Biochemist: The target is a lytic transglycosylase domain-containing protein from Enterobacterales: MFYFRVSALLPIFYLSVFLFSTQVHAFCFKEAGERYGVDPLLLIAIAQTESGLVPTATNINKKGTPKESIDIGLMQINSIWFGQLSNEWGITRKDLLNNPCQNVYVGAYILALNIKKNGVNWKSIGAYNAGFSDKTEAARIKYAKKVYNFYIQLLSKNRDIVIANASRGVLVK

The starting minibinder has 78 residues: MSISKEELLSSPKFQEFLKKVRKTAEKLEKLKENGGSPEEAAAVIEEFIETSPKPYEELAFAIGEFLFKKYIESKRKR

Modelled complex:
């Protein structure tokens, strides 16, 4: 009788430690959104557009040229940021690949910079991919449409459930 | 606003855009009356965004987001 109750407490304690471990690997859309004043559903829509919610996603831009760059992780953080991230925050390329939560925080920060520059609007969101140049207007609008379509779909669903599922990588396989 | 009205009358593209806005709002009202789901309203907004003419795409994002959020709020608050 008493051994059974003691044994039941061990699984509960182990489950608590396990839950903290999975929370370390969770995609921090809610926390990052709150930190930088952006809608977590918008961050999820960007991550869906950028990586399909795949935390190990990578892309090489202009491969084999002097302008070659690399996009890393859930939010596709460009290598132009790596020097600043390392110097100011101690965030490495390996961190961006292996720590999805940090990747999302960095992506939210970059989006917040666009918002500070141009306001809370879809031009700022499209600029996440294409910047604000008049030369890139078509690319900026095309990107914004992709994010917008995901965002509207997410708004049509239960907010708390969407955020919880996306933070576990469940929305898209 | 006489200046704004004259600009609207001289801009066929803007009048075409205003027609799309009105049609979209009417579709959303009919969906609401018929008990349409948020997912059905999302499809209406997606069509509005995809078919909005240049140079009004960014304005369409703002209007579409507003119309959709209004629809969702009306379904929750009554």
């Amino acid at each position: 009788m008493f051994y059974f109750r003691v044994s039941a407490l061990l699984p509960i304690f182990y489950l608590s430690v396990f839950l903290f471990s999975t929370q370390v690997h969770a995609f921090c859309f809610k926390e990052a959104g709150e930190r930088y004043g952006v809608d977590p559903l918008l961050l999820i829509a960007i991550a869906q557009t950028e990586s399909g919610l795949v935390p190990t996603a990578t892309n090489i831009n202009k491969k084999g040229t002097p302008k070659e760059s690399i996009d890393i992780g859930l939010m596709q953080i460009n290598s132009i940021w790596f020097g600043q991230l390392s110097n100011e925050w101690g965030i490495t390329r390996k961190d961006l690949l292996n720590n999805p939560c940090q990747n999302v925080y960095v992506g939210a920060y970059i989006l917040a910079l666009n918002i500070k520059k141009n306001g809370v609007n879809w031009k700022s969101i499209g600029a996440y991919n294409a910047g604000f140049s008049d030369k890139t207007e078509a690319a900026r609008i095309k990107y914004a449409k992709k994010v917008y379509n995901f965002y509207i779909q997410l708004l049509s669903k239960n907010r708390d459930i969407v955020i919880a599922n996306a933070s576990r990588g469940v929305l898209v396989k | 606003m006489s200046i704004s009205k004259e600009e609207l009358l001289s801009s066929p593209k803007f009048q075409e855009f205003l027609k799309k806005v009105r049609k979209t709002a009417e579709k959303l009202e009919k969906l609401k009356e018929n008990g349409g789901s948020p997912e059905e309203a999302a499809a209406v907004i997606e069509e509005f965004i995809e078919t909005s003419p240049k140079p009004y795409e960014e304005l369409a994002f703002a209007i579409g987001e507003f119309l959709f959020k209004k629809y969702i709020e009306s379904k929750r608050k009554r």

Where do they meet?

Structural biologist: On a helical patch of the target. Binder helices 3 and 4 surround its Y148 and I152 with I45, I49, F61 and F68, while the binder's E65 hydrogen-bonds to its W122. Every residue numbered above 100 is the target's; the others we discuss are the binder's. All structures and binding effects here are computed, with nothing measured in a laboratory.

Biochemist: What does A42K+F61Y do?

Structural biologist: It is predicted to bind far worse. Originally, A42 grazes target I152 and F61 sits against W122, A144, K145 and Y148. The variant has no reliable placement, so neither substitution can be singled out.

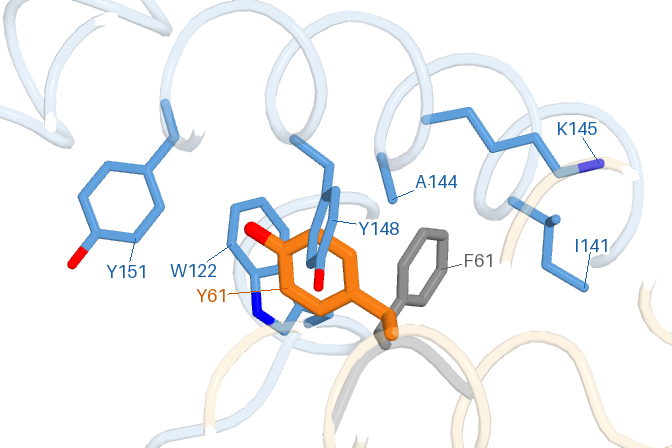
F61Y overlaid on the earlier pose near target W122 and Y148, with the old side chain gray, the new one orange and target residues blue. These views use one predicted model apiece and draw its polar contacts as dashes; only those that persist from model to model count as bonds in the text.

Biochemist: And E39N+I72F?

Structural biologist: This design is expected to be a much weaker binder. Both positions are peripheral, E39 brushing target S156 and K157, and I72 brushing L155. Those light contacts don't explain why the pose becomes uncertain.

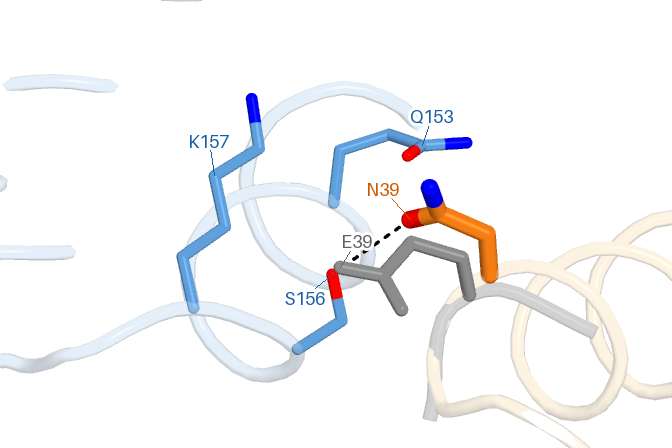
E39N beside target Q153, S156 and K157.

Biochemist: What about F68Y?

Structural biologist: It is computed to be very unfavorable. F68 rests on target I152, L155 and S156, but tyrosine yields no dependable pose. Its hydroxyl may be hard to accommodate on that largely nonpolar surface.

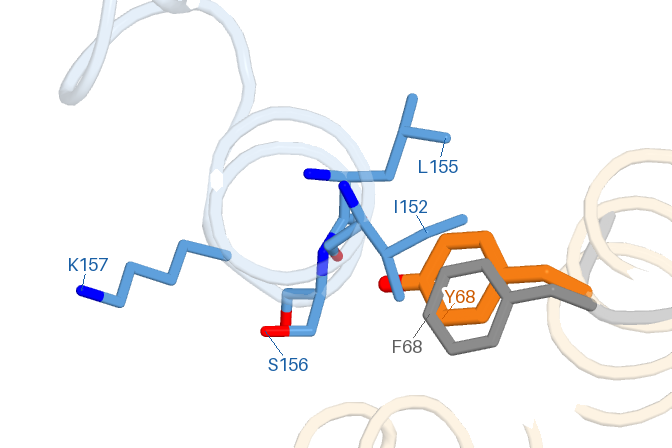
F68Y overlaid on the earlier pose near target I152, L155 and S156.

Biochemist: How does E58R+I72L fare?

Structural biologist: It is predicted to bind far more weakly, with no trustworthy pose. E58 lies against target K123, which might repel arginine, though I72L could also contribute.

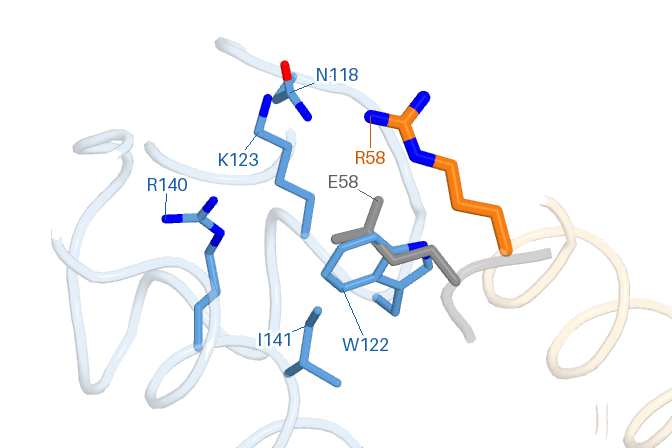
E58R near target K123, R140 and I141.

Biochemist: And I49V+F61M?

Structural biologist: It is predicted to bind better and becomes the current lead. V49 keeps target Y148 but releases K145. M61 retains phenylalanine's packing partners, without the backbone hydrogen bond to Y148. Elsewhere, E58 gains I141 and E65 gains Y151. Smaller side chains may let the helices settle, but the credit belongs to the pair.

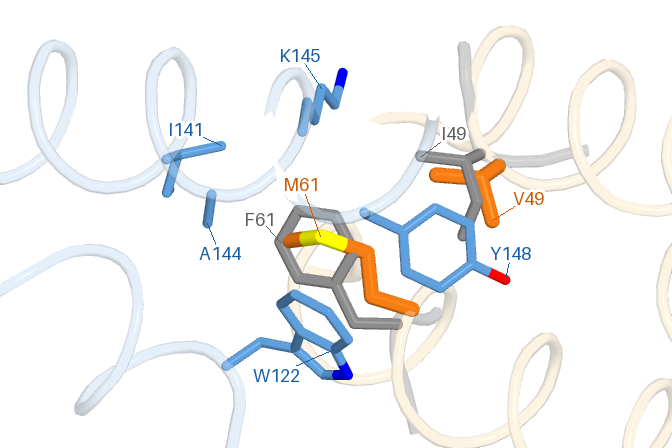
I49V+F61M against target W122, A144, K145 and Y148.

Biochemist: What does A62D do to that design?

Structural biologist: It is expected to make a much weaker binder. A62 only skims target W122, whereas aspartate forms a salt bridge with R159 in a different pose. A new ion pair need not compensate for a rearranged interface.

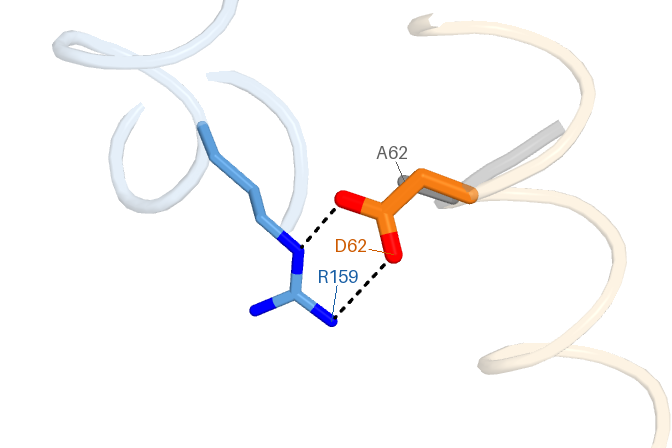
A62D near target R159, with the old binder overlaid on the new pose.

Biochemist: And V49L+M61F?

Structural biologist: That pair is predicted to bind far worse. V49 and M61 both touch target Y148, and their replacements give no convincing pose. The starting design accommodates F61 alongside I49, so leucine's different branching is the likely problem in this pairing.

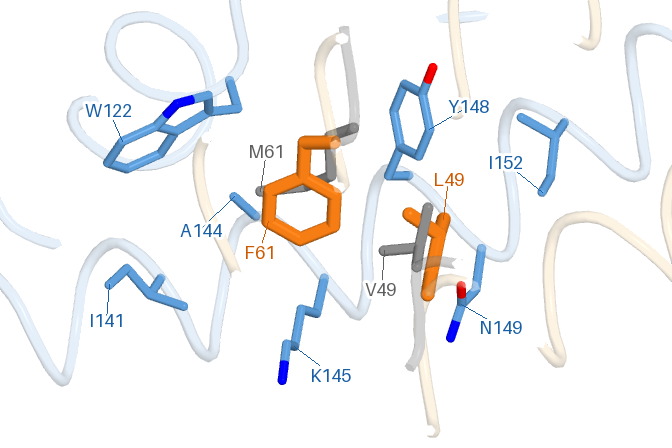
V49L+M61F around target K145 and Y148.

Biochemist: What about N34E, in helix 2?

Structural biologist: It is computed to be roughly neutral. Neither side chain makes lasting contact with the target, and N34 stays.

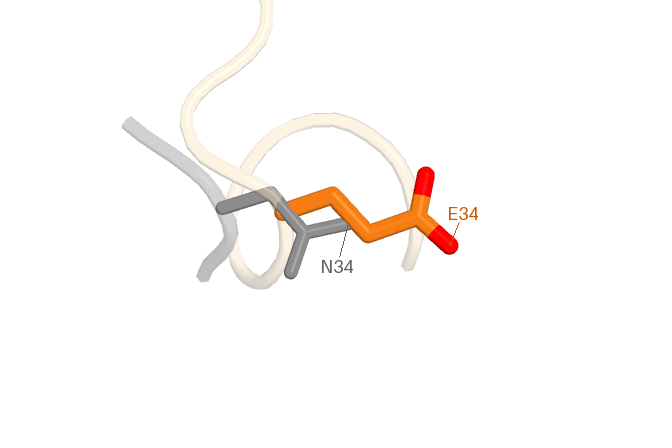
N34E, with no target residue near enough to draw.

Biochemist: And E65W?

Structural biologist: It is predicted to bind more weakly. Tryptophan preserves the contact with target Y151 and the backbone hydrogen bond to Y148, but loses the hydrogen bond to W122. E58 also loses I141. Tryptophan's side chain lacks glutamate's acceptor oxygens, which plausibly explains the cost.

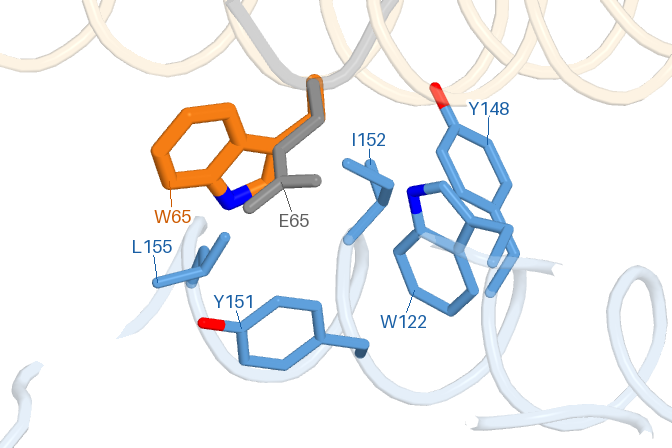
E65W among target W122, Y148 and Y151.

Biochemist: How about V49Y+M61F?

Structural biologist: This is computed to be strongly unfavorable. Valine and methionine fit against target Y148, but the variant cannot be placed reliably. Two aromatic rings may overcrowd that spot.

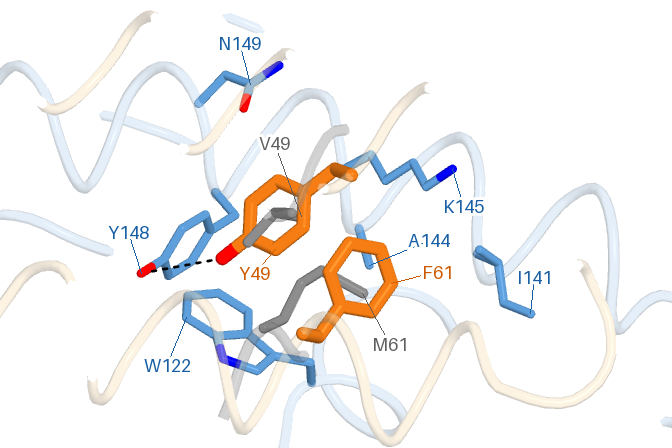
V49Y+M61F near target K145, Y148 and N149.

Biochemist: And G64S+E65Q?

Structural biologist: It is predicted to bind about equally well and isn't kept. Where glycine grazes target Y148, serine makes a hydrogen bond. Glutamine drops the backbone bond to Y148 but still touches Y151 and hydrogen-bonds to W122. That suggests an acceptor matters more than charge at 65, although serine could mask a cost.

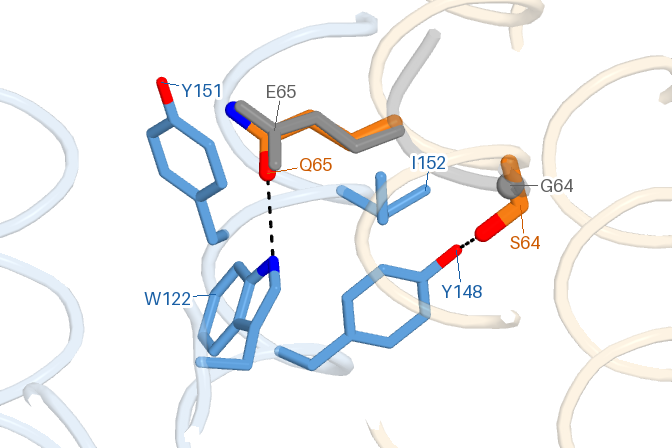
G64S+E65Q beside target W122, Y148 and Y151.

Biochemist: What happens with E50M?

Structural biologist: A far weaker binder is expected. E50 only brushes target K145 and N149, yet methionine leaves the pose uncertain. Lost attraction to K145 is possible, but the contacts don't settle it.

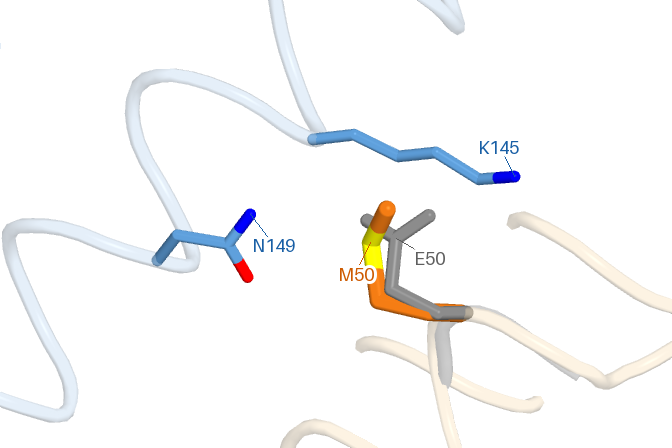
E50M overlaid on the earlier pose near target K145 and N149.

Biochemist: And E46M?

Structural biologist: It is predicted to bind more tightly, so M46 joins V49 and M61 in the current lead. Glutamate's hydrogen bond to target Q153 gives way to packing against N149, I152 and Q153. Methionine probably extends the nonpolar contact around I152.

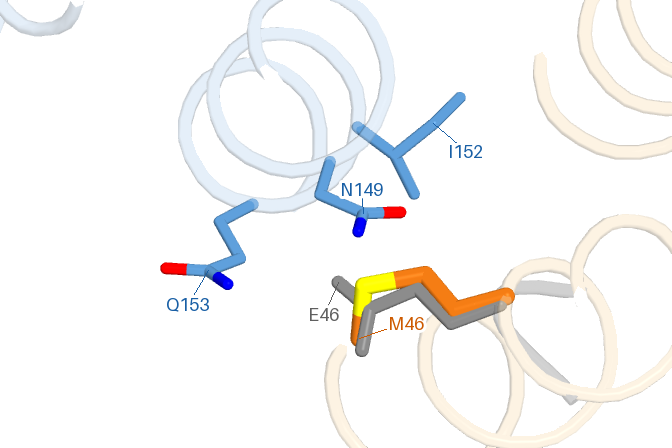
E46M against target N149, I152 and Q153.

Biochemist: What about E57A?

Structural biologist: Predicted binding is essentially unchanged, and E57 stays. Alanine keeps target I141 but loses K145, which V49 picks up, perhaps compensating.

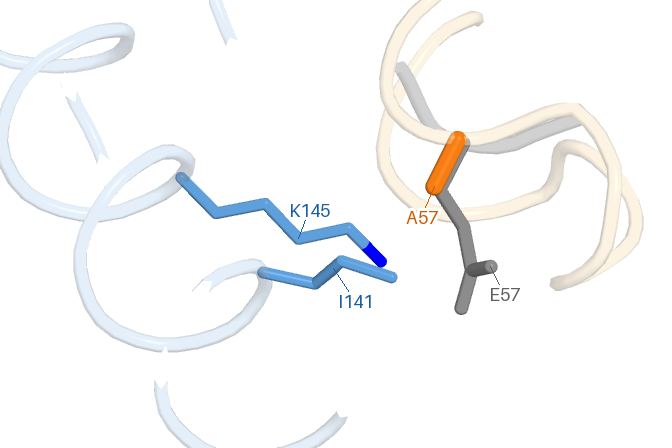
E57A beside target I141 and K145.

Biochemist: And M61Y?

Structural biologist: It is expected to be a comparable binder, so M61 remains. Tyrosine keeps target W122, K145 and Y148, loses A144 and adds a backbone hydrogen bond to Y148. Elsewhere, K54 forms a salt bridge with E137, E58 reaches N121 and M46 trades I152 for Y148, while I45 loses both. These gains and losses seem to cancel.

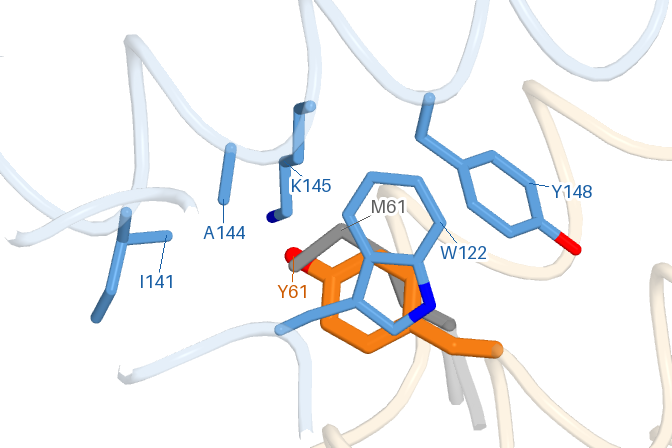
M61Y among target W122, A144, K145 and Y148.

Biochemist: How does I45V fare?

Structural biologist: It is computed to be favorable and enters the current lead. Isoleucine lies against target Y148 and I152; valine keeps I152 and makes a backbone hydrogen bond to Y148, while E65 loses its own. V49 gains K145. Removing a carbon may help helix 3 seat more closely.

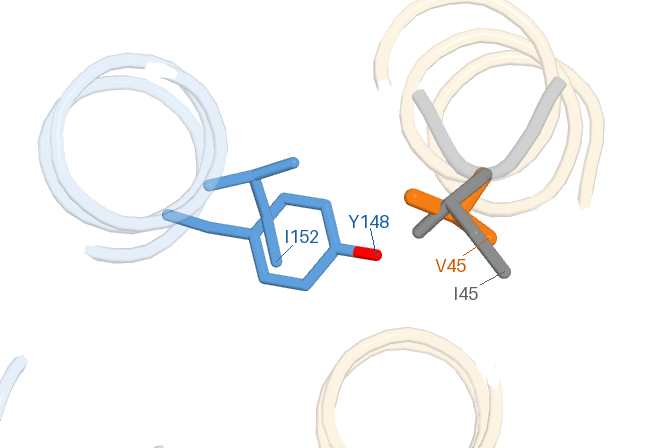
I45V beside target Y148 and I152.

Biochemist: And A62W?

Structural biologist: It is predicted to bind much the same and isn't kept. Like alanine, tryptophan only skims target W122, so its bulk apparently adds little.

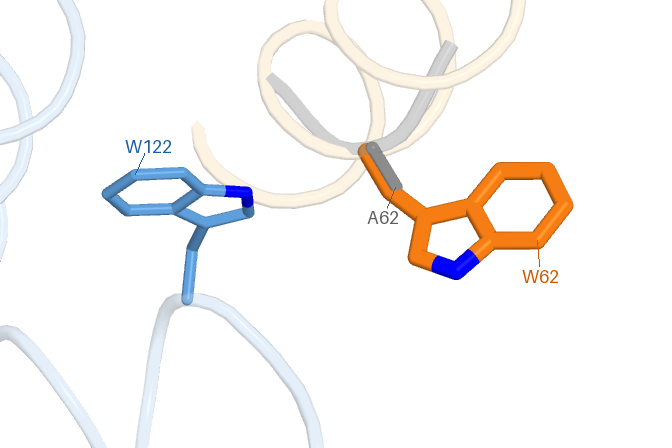
A62W near target W122.

Biochemist: Which design is best overall?

Structural biologist: The one carrying I45V+E46M+I49V+F61M, which is predicted to bind far better than the start: MSISKEELLSSPKFQEFLKKVRKTAEKLEKLKENGGSPEEAAAVVMEFVETSPKPYEELAMAIGEFLFKKYIESKRKR

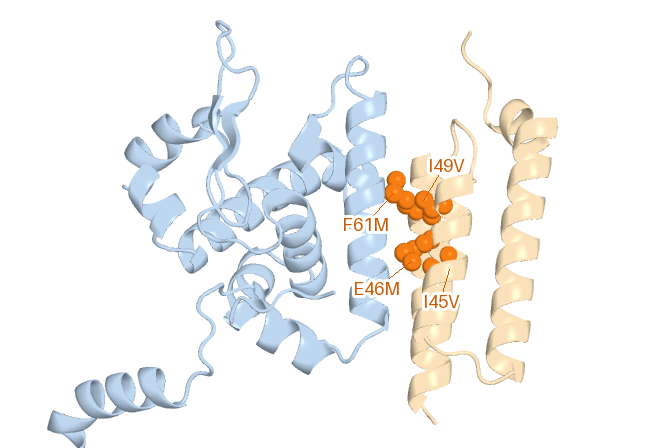
The final complex, with the target pale blue, the binder pale orange and the I45V+E46M+I49V+F61M side chains as orange spheres.

Biochemist: So what does this target want from a binder?

Structural biologist: The predictions favor compact or flexible nonpolar side chains around target Y148 and I152: valine at binder positions 45 and 49, and methionine at 46 and 61, though tyrosine can serve at 61. They also favor phenylalanine at 68, against target I152 and L155, and a hydrogen-bond acceptor at 65 for W122.

At the edges of the final model, binder E57 and E58 form salt bridges with target K145 and R140 respectively, although E57 appears dispensable, and binder K69 hydrogen-bonds to target Y151.

The predictions argue against methionine at 50, aspartate at 62, tryptophan at 65 and tyrosine at 68. Leucine or tyrosine at 49 and arginine at 58 also look risky, though that evidence comes only from paired substitutions.